The target is the bacterial polar-differentiation response regulator DivK.

Target sequence: MRILIAEDHPDNREMLTRRLERRGYEVRCAENGAEAVDMAKESLPDLILMDISMPVMSGIEATKMLRQTPDTSAVKIVALTAHAMESARRECMEAGCDDFATKPVDFAGLIALIEKHAPVANRNV

Starting nanobody, numbered sequentially along the chain: EVQLVESGGGLVQPGRSLTLSCAASGFTVSTSFMGWYRQAPGKQRELVAAILQDLPFYIDSVRGRFTISRDNAKNSIYLQMNSLRPEDTALYYCARSSRGSGSESSQLYWGQGTQVTVSS

This is the structural model for those sequences.
Amino acid sequence: MRILIAEDHPDNREMLTRRLERRGYEVRCAENGAEAVDMAKESLPDLILMDISMPVMSGIEATKMLRQTPDTSAVKIVALTAHAMESARRECMEAGCDDFATKPVDFAGLIALIEKHAPVANRNV
Amino acid sequence: EVQLVESGGGLVQPGRSLTLSCAASGFTVSTSFMGWYRQAPGKQRELVAAILQDLPFYIDSVRGRFTISRDNAKNSIYLQMNSLRPEDTALYYCARSSRGSGSESSQLYWGQGTQVTVSS
């Protein structure tokens, strides 16, 4: 299962990458929303972990652009947000995210979200 | 060498129009993420419009008023700004993602910026 992590904080990016790779996921990383959009268009991932607060292009903006782009319009996007407020959740869902997780990330919960949205062929890890 | 040269800024009255231009060299605009960003006094730089391939994106405050476009023959992008408002006053930057394949770090290349001032 191919995962794109969009996260600007290097410690979070490294930690998630290492832990997901140990679980057998194929991981690539983007440092901002614009990079995430470009990378998804180059090689479509099965799922994107999209941090909402990023420089250059936010995760909200990147999600909207991915949904407007035919080749990426159906990609699964799980938002990563520092805020559990309903307004933040609603904004993510209105932009087109499929689900969300709050930071700091509970890794077991994150795996459950990834597997919930996995393509049917990849669900049995 | 990657270069981005903005032009077309100026002082205009509210309701008027401006067209910003960004001439690119050292890369092909048709295969890159290209964006227009702006920075108002005392604010952080924000994305205004972007184009990836032929698909435009706009922030809500400019949708319907601004149009981003690309001319591949001139290796340039444009921002047509109509119905300008005082809150559109900012230094406008053309930007390109340096996103390459492989393990290289991404970075943005910025132009010098062009000032747009909307004042009655």

All structures and binding outcomes here are computer predictions, not measurements.

Round 1 makes S106A in the binder's CDR3. The starting design has no reliable placement on DivK, so the serine has no contacts we can assign. The variant is expected to be a weaker binder than the start, which remains the running best. Its placement is also uncertain, leaving no structural explanation for why losing the hydroxyl should matter.

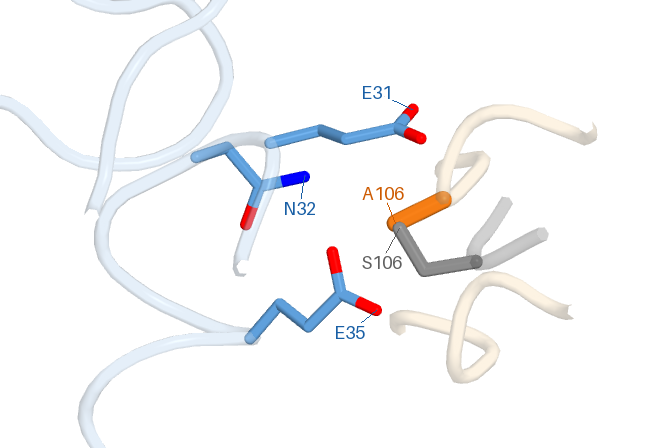
S106A, with the old side chain in gray, the new one in orange, and target residues E31, N32 and E35 in blue. These views use one predicted model apiece and draw its polar contacts as dashes; only those that persist from model to model count as bonds in the text.

Round 2 tries L52M in CDR2, where the leucine's partners are likewise unknown. Predicted binding is about the same, and the mutation is not kept. The model does settle on a position for this variant, with M52 lying against the target's A34, V37, D38 and M65. A flexible hydrophobic side chain seems acceptable on that mostly nonpolar surface, without offering an advantage over leucine.

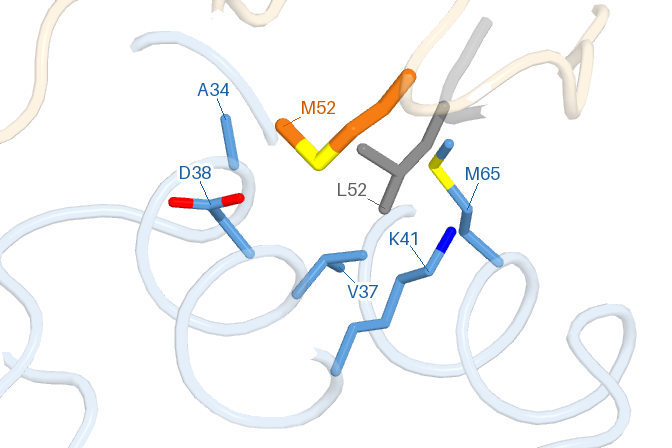
L52M with target residues A34, V37, D38, K41 and M65.

In round 3, S106T keeps the hydroxyl of the CDR3 serine, still without defined partners, and adds a methyl group. The expected result is a weaker binder, so the start stays in place. No dependable complex emerges, and the contacts cannot tell us why threonine fares worse.

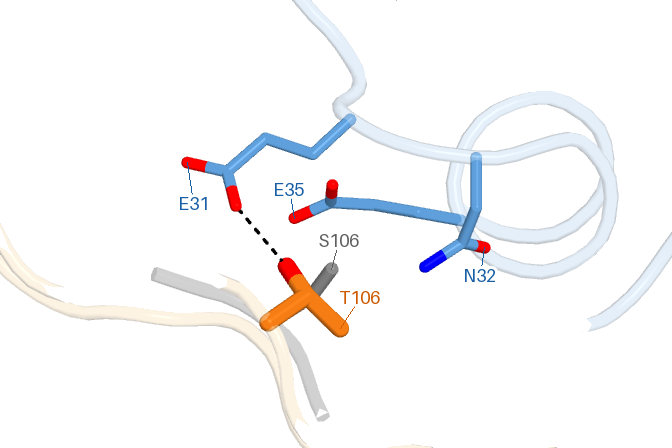
S106T near target residues E31, N32 and E35, with the old binder laid onto the new pose.

Round 4 makes P56Q, replacing a CDR2 proline that has no assignable contacts. This variant is expected to be a stronger binder and becomes the running best. It has a defined position on DivK, in which Q56 makes a backbone hydrogen bond to the target's Q68. Proline restricts the main chain and lacks an amide hydrogen, so the gain may owe more to freeing the backbone than to the glutamine side chain itself.

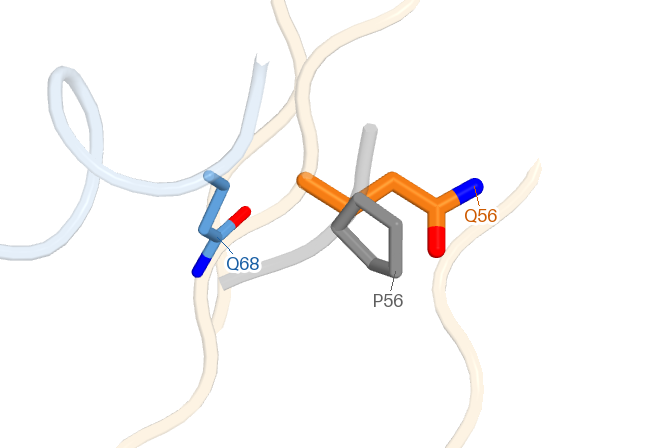
P56Q with target residue Q68.

Round 5 introduces R99F in CDR3. In the running best, this arginine lies along the target's E35 and M39 and forms salt bridges with D38 and E42, all on one helix. A far weaker binder is predicted, and R99 stays. The variant no longer has a convincing position on the target, probably because an uncharged ring cannot replace arginine's pairing with this acidic surface.

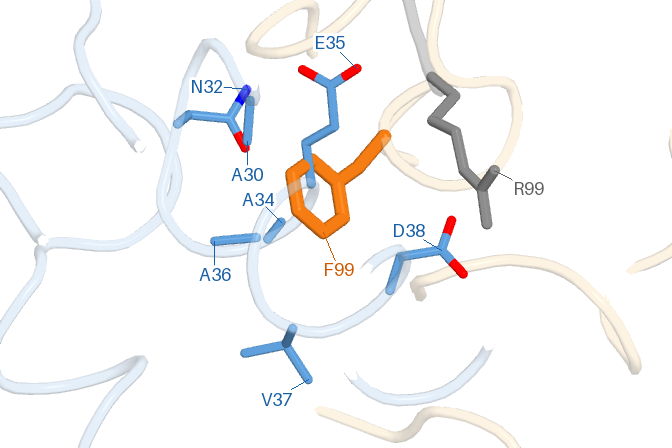
R99F laid onto the earlier design's pose, with target residues including A34, E35, V37 and D38.

Round 6 puts proline at the same site, R99P, in place of the arginine that reaches the target's D38 and E42. This too is expected to be a far weaker binder than the running best, and its placement is unresolved. Proline could distort the loop, but since such different replacements fare alike, the simplest inference is that the long, positively charged side chain matters.

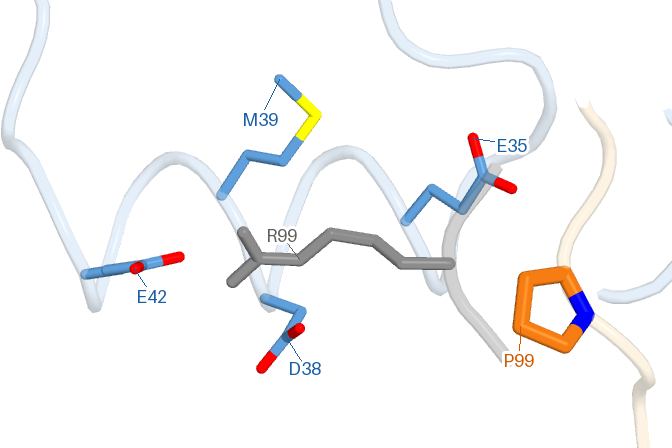
R99P with target residues E35, D38, M39 and E42.

Round 7 moves to CDR1 with F33A. The phenylalanine rests on a hydrophobic patch formed by the target's A34, M57 and M65. With alanine, the design is expected to bind much more weakly, and it is set aside. The model cannot seat it reliably, which suggests that a methyl group leaves too much of the patch uncovered.

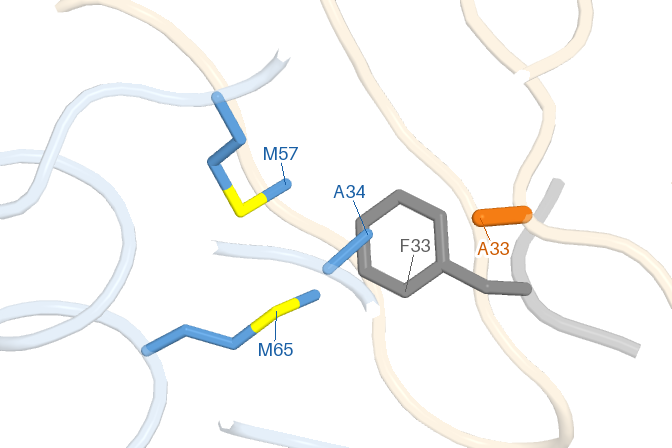
F33A with target residues A34, M57 and M65.

Round 8 combines F33L/Q56T, changing both the ring that meets the target's A34, M57 and M65 and the residue that bonds through the backbone to its Q68. The pair gives a far weaker predicted binder, and neither mutation is kept. There is no trustworthy complex to inspect. Loss of the aromatic ring would fit the F33A result, but a branched threonine might also disturb CDR2, and the effects cannot be separated.

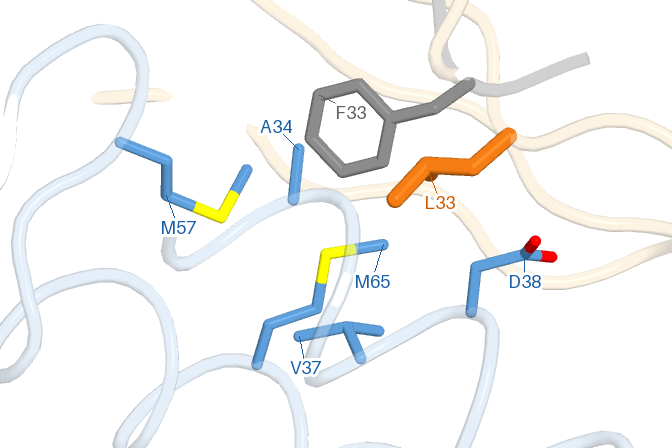
F33L with target residues A34, V37, D38, M57 and M65.

In round 9, L52K/Q53W alters neighbors in CDR2. L52 sits against the target's V37 and D38, while Q53 only grazes its K41. The variant is expected to be a much weaker binder, leaving the running best unchanged. It loses its defined placement. A charge beside the target's V37 could be costly even with D38 nearby, or the tryptophan could be too large for its surroundings.

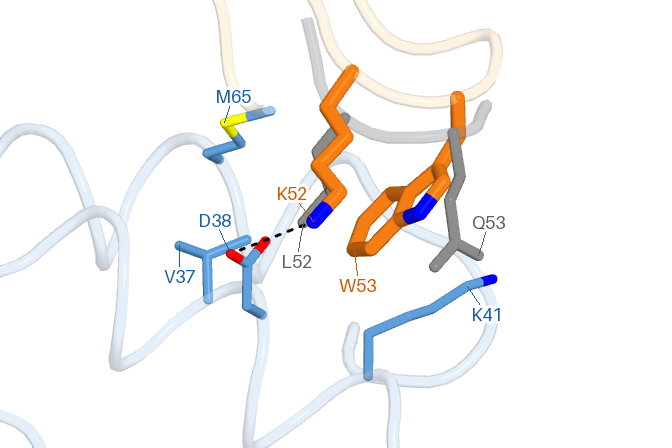
L52K/Q53W with target residues V37, D38, K41 and M65.

Round 10 pairs a CDR2 mutation with one in CDR3, I51T/S105I. Both original residues make only glancing contact, I51 with the target's M65 and S105 with its E31. The prediction is a weaker binder, and the pair is dropped. T51 has no consistent partner, and I105 still just brushes E31. Elsewhere, the binder's F33 loses the target's M65, and the hydrogen bonds from binder Q56 and S106 to target Q68 and N32 disappear. One or both positions may therefore help hold the loops in shape.

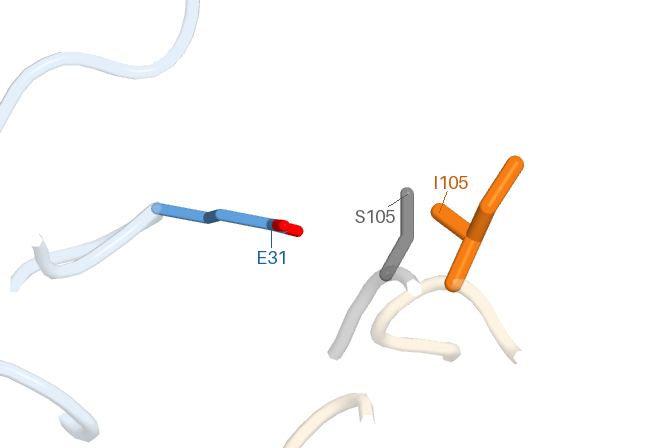
S105I with target residue E31.

Round 11 makes F57A in CDR2, where the phenylalanine nestles among the target's M57, E61, K64 and M65. This design is expected to be a far weaker binder, so F57 is retained. The alanine variant has no well-defined position on DivK. The ring probably serves as an anchor, covering the methionines and the nonpolar stems of the charged residues in a way alanine cannot.

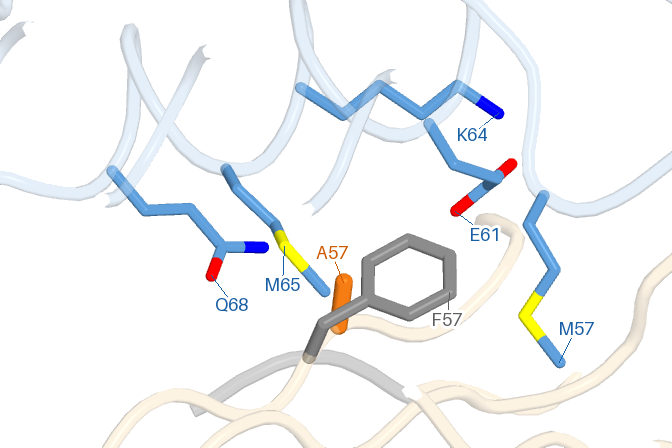
F57A with target residues M57, E61, K64, M65 and Q68.

Round 12 tries S106K/L108A in CDR3. S106 makes a backbone hydrogen bond to the target's E31 and also hydrogen-bonds to N32, while L108 leans on the target's V56. A much weaker binder is expected, and the running best stands. The new contacts cannot be read because the placement is unreliable. Lysine may be too long for this spot despite the nearby acid, and alanine may fall short of V56, but either could account for the loss.

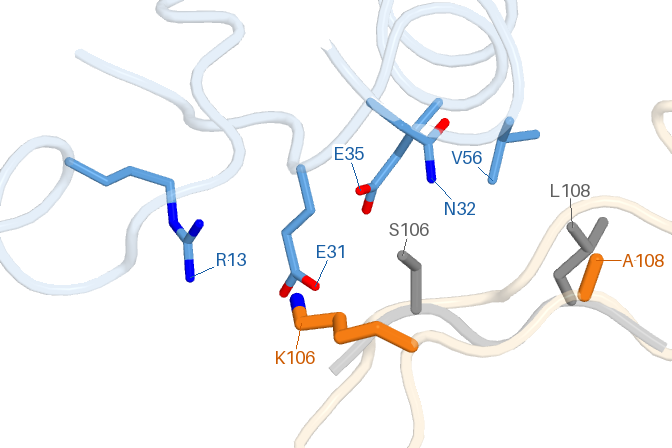
S106K/L108A laid onto the earlier design's pose, with target residues R13, E31, N32, E35 and V56.

Round 13 changes the same positions with S106A/L108I, again replacing the serine that bonds to the target's E31 and N32 and the leucine against its V56. This variant is expected to be a far stronger binder, and both mutations join P56Q in the running best. A106 keeps the backbone bond to E31 and now fits against that residue, though the bond to N32 is gone. I108 stays on V56. Farther away, the binder's F33 gains contact with the target's V37, and its A50 with the target's M65.

These distant gains suggest that the whole nanobody sits more snugly. Neither mutation can take the credit alone: S106A was unfavorable in round 1, but that design still had P56, and L108I has not been tried separately.

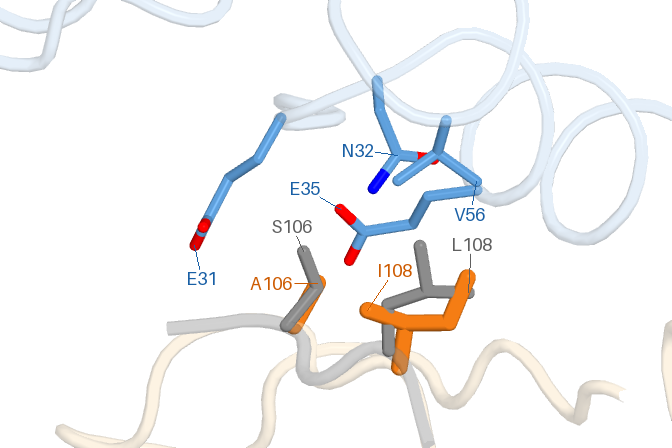
S106A/L108I with target residues E31, N32, E35 and V56.

Round 14 makes F33W, enlarging the CDR1 ring that now touches the target's A34, V37, M57 and M65. The model predicts a stronger binder, and the mutation is carried into the running best. W33 keeps the target's A34 and M57 and reaches its V56, giving up V37 and M65. A hydrogen bond from binder D54 to target T69 is also lost. The broader ring may cover the target loop at V56 and M57 well enough to outweigh those losses, consistent with the poor showing of the variants carrying alanine or leucine here.

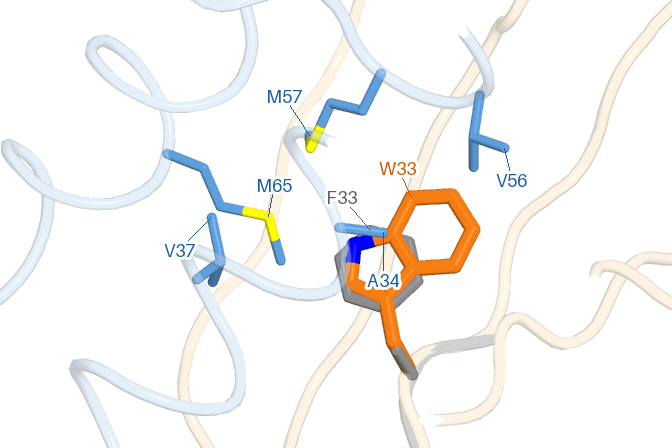
F33W with target residues A34, V37, V56, M57 and M65.

Round 15 introduces L55Y in CDR2, where leucine lies against the target's M65 and T69. The variant is expected to be a weaker binder and is not kept. Tyrosine preserves those contacts, extends to the target's V37, K41 and T72, and hydrogen-bonds to T72. However, binder Q56 loses its backbone bond to target Q68, and binder R99 comes away from target E35. The larger side chain seems to gain its local contacts at the expense of the fit elsewhere.

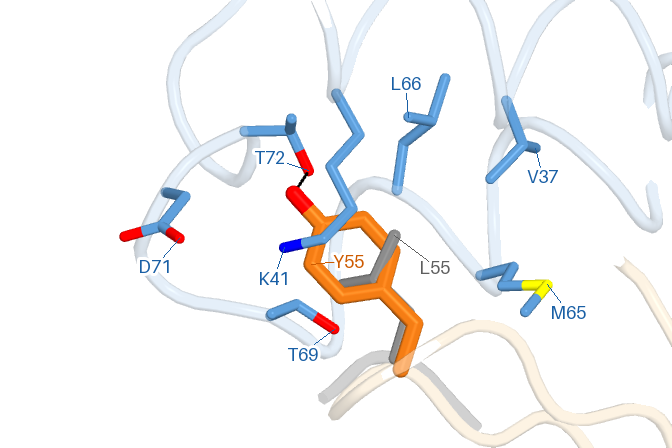
L55Y with target residues including V37, K41, M65, T69 and T72.

Round 16 tries F57W at the CDR2 phenylalanine that sits among the target's M57, E61, K64 and M65. A weaker binder is the expected outcome, so phenylalanine stays. Tryptophan touches the same residues, and the binder's S105 even gains a hydrogen bond to the target's E31. The contacts do not explain the decline, though the larger ring may fit the space less comfortably.

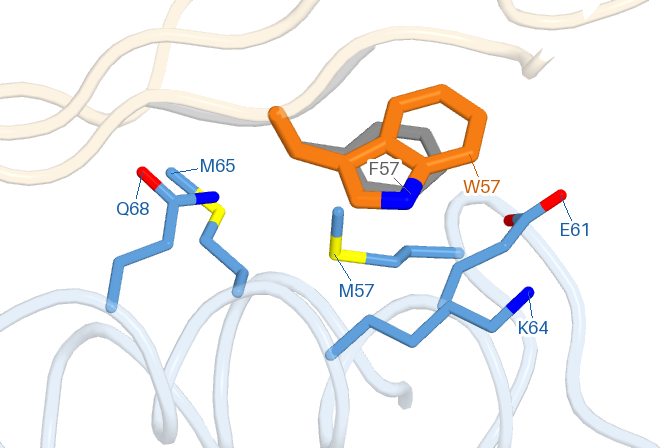
F57W with target residues M57, E61, K64, M65 and Q68.

The best design overall is F33W/P56Q/S106A/L108I. It is expected to be a far stronger binder than the start, and its interface is modelled with confidence.

Final sequence: EVQLVESGGGLVQPGRSLTLSCAASGFTVSTSWMGWYRQAPGKQRELVAAILQDLQFYIDSVRGRFTISRDNAKNSIYLQMNSLRPEDTALYYCARSSRGSGSESAQIYWGQGTQVTVSS

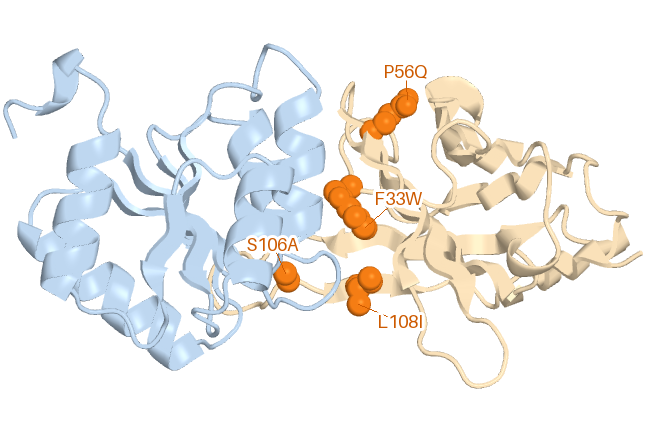
The whole final complex, with DivK in pale blue, the nanobody in pale orange, and the side chains of F33W/P56Q/S106A/L108I as orange spheres.

The predictions favor a binder that covers DivK's hydrophobic patch of A34, V37, V56, M57 and M65 and complements the charges beside it. Binder positions 33, 57 and 99 most clearly carry the interface. Position 33 does best with tryptophan, position 57 with phenylalanine, and position 99 with an arginine that can pair with the target's D38 and E42. Around them, the binder's L47, A50, L52 and L55 add nonpolar contact, its Y37 hydrogen-bonds to the backbone of target V56, and its D54 forms a salt bridge with target K41. Of these supporting residues, only L52 and L55 were varied, and medium-sized hydrophobic side chains suit both.

In the binder's loops, the predictions prefer glutamine to proline at 56, with a backbone bond to the target's Q68, and favor alanine at 106 together with isoleucine at 108, against the target's E31 and V56. They argue against shrinking the aromatic residues at binder positions 33 and 57, removing the charge at 99, or adding bulk at 55 and 57. Extra local contacts are no guarantee of stronger predicted binding, so each substitution is best judged by how the whole interface responds.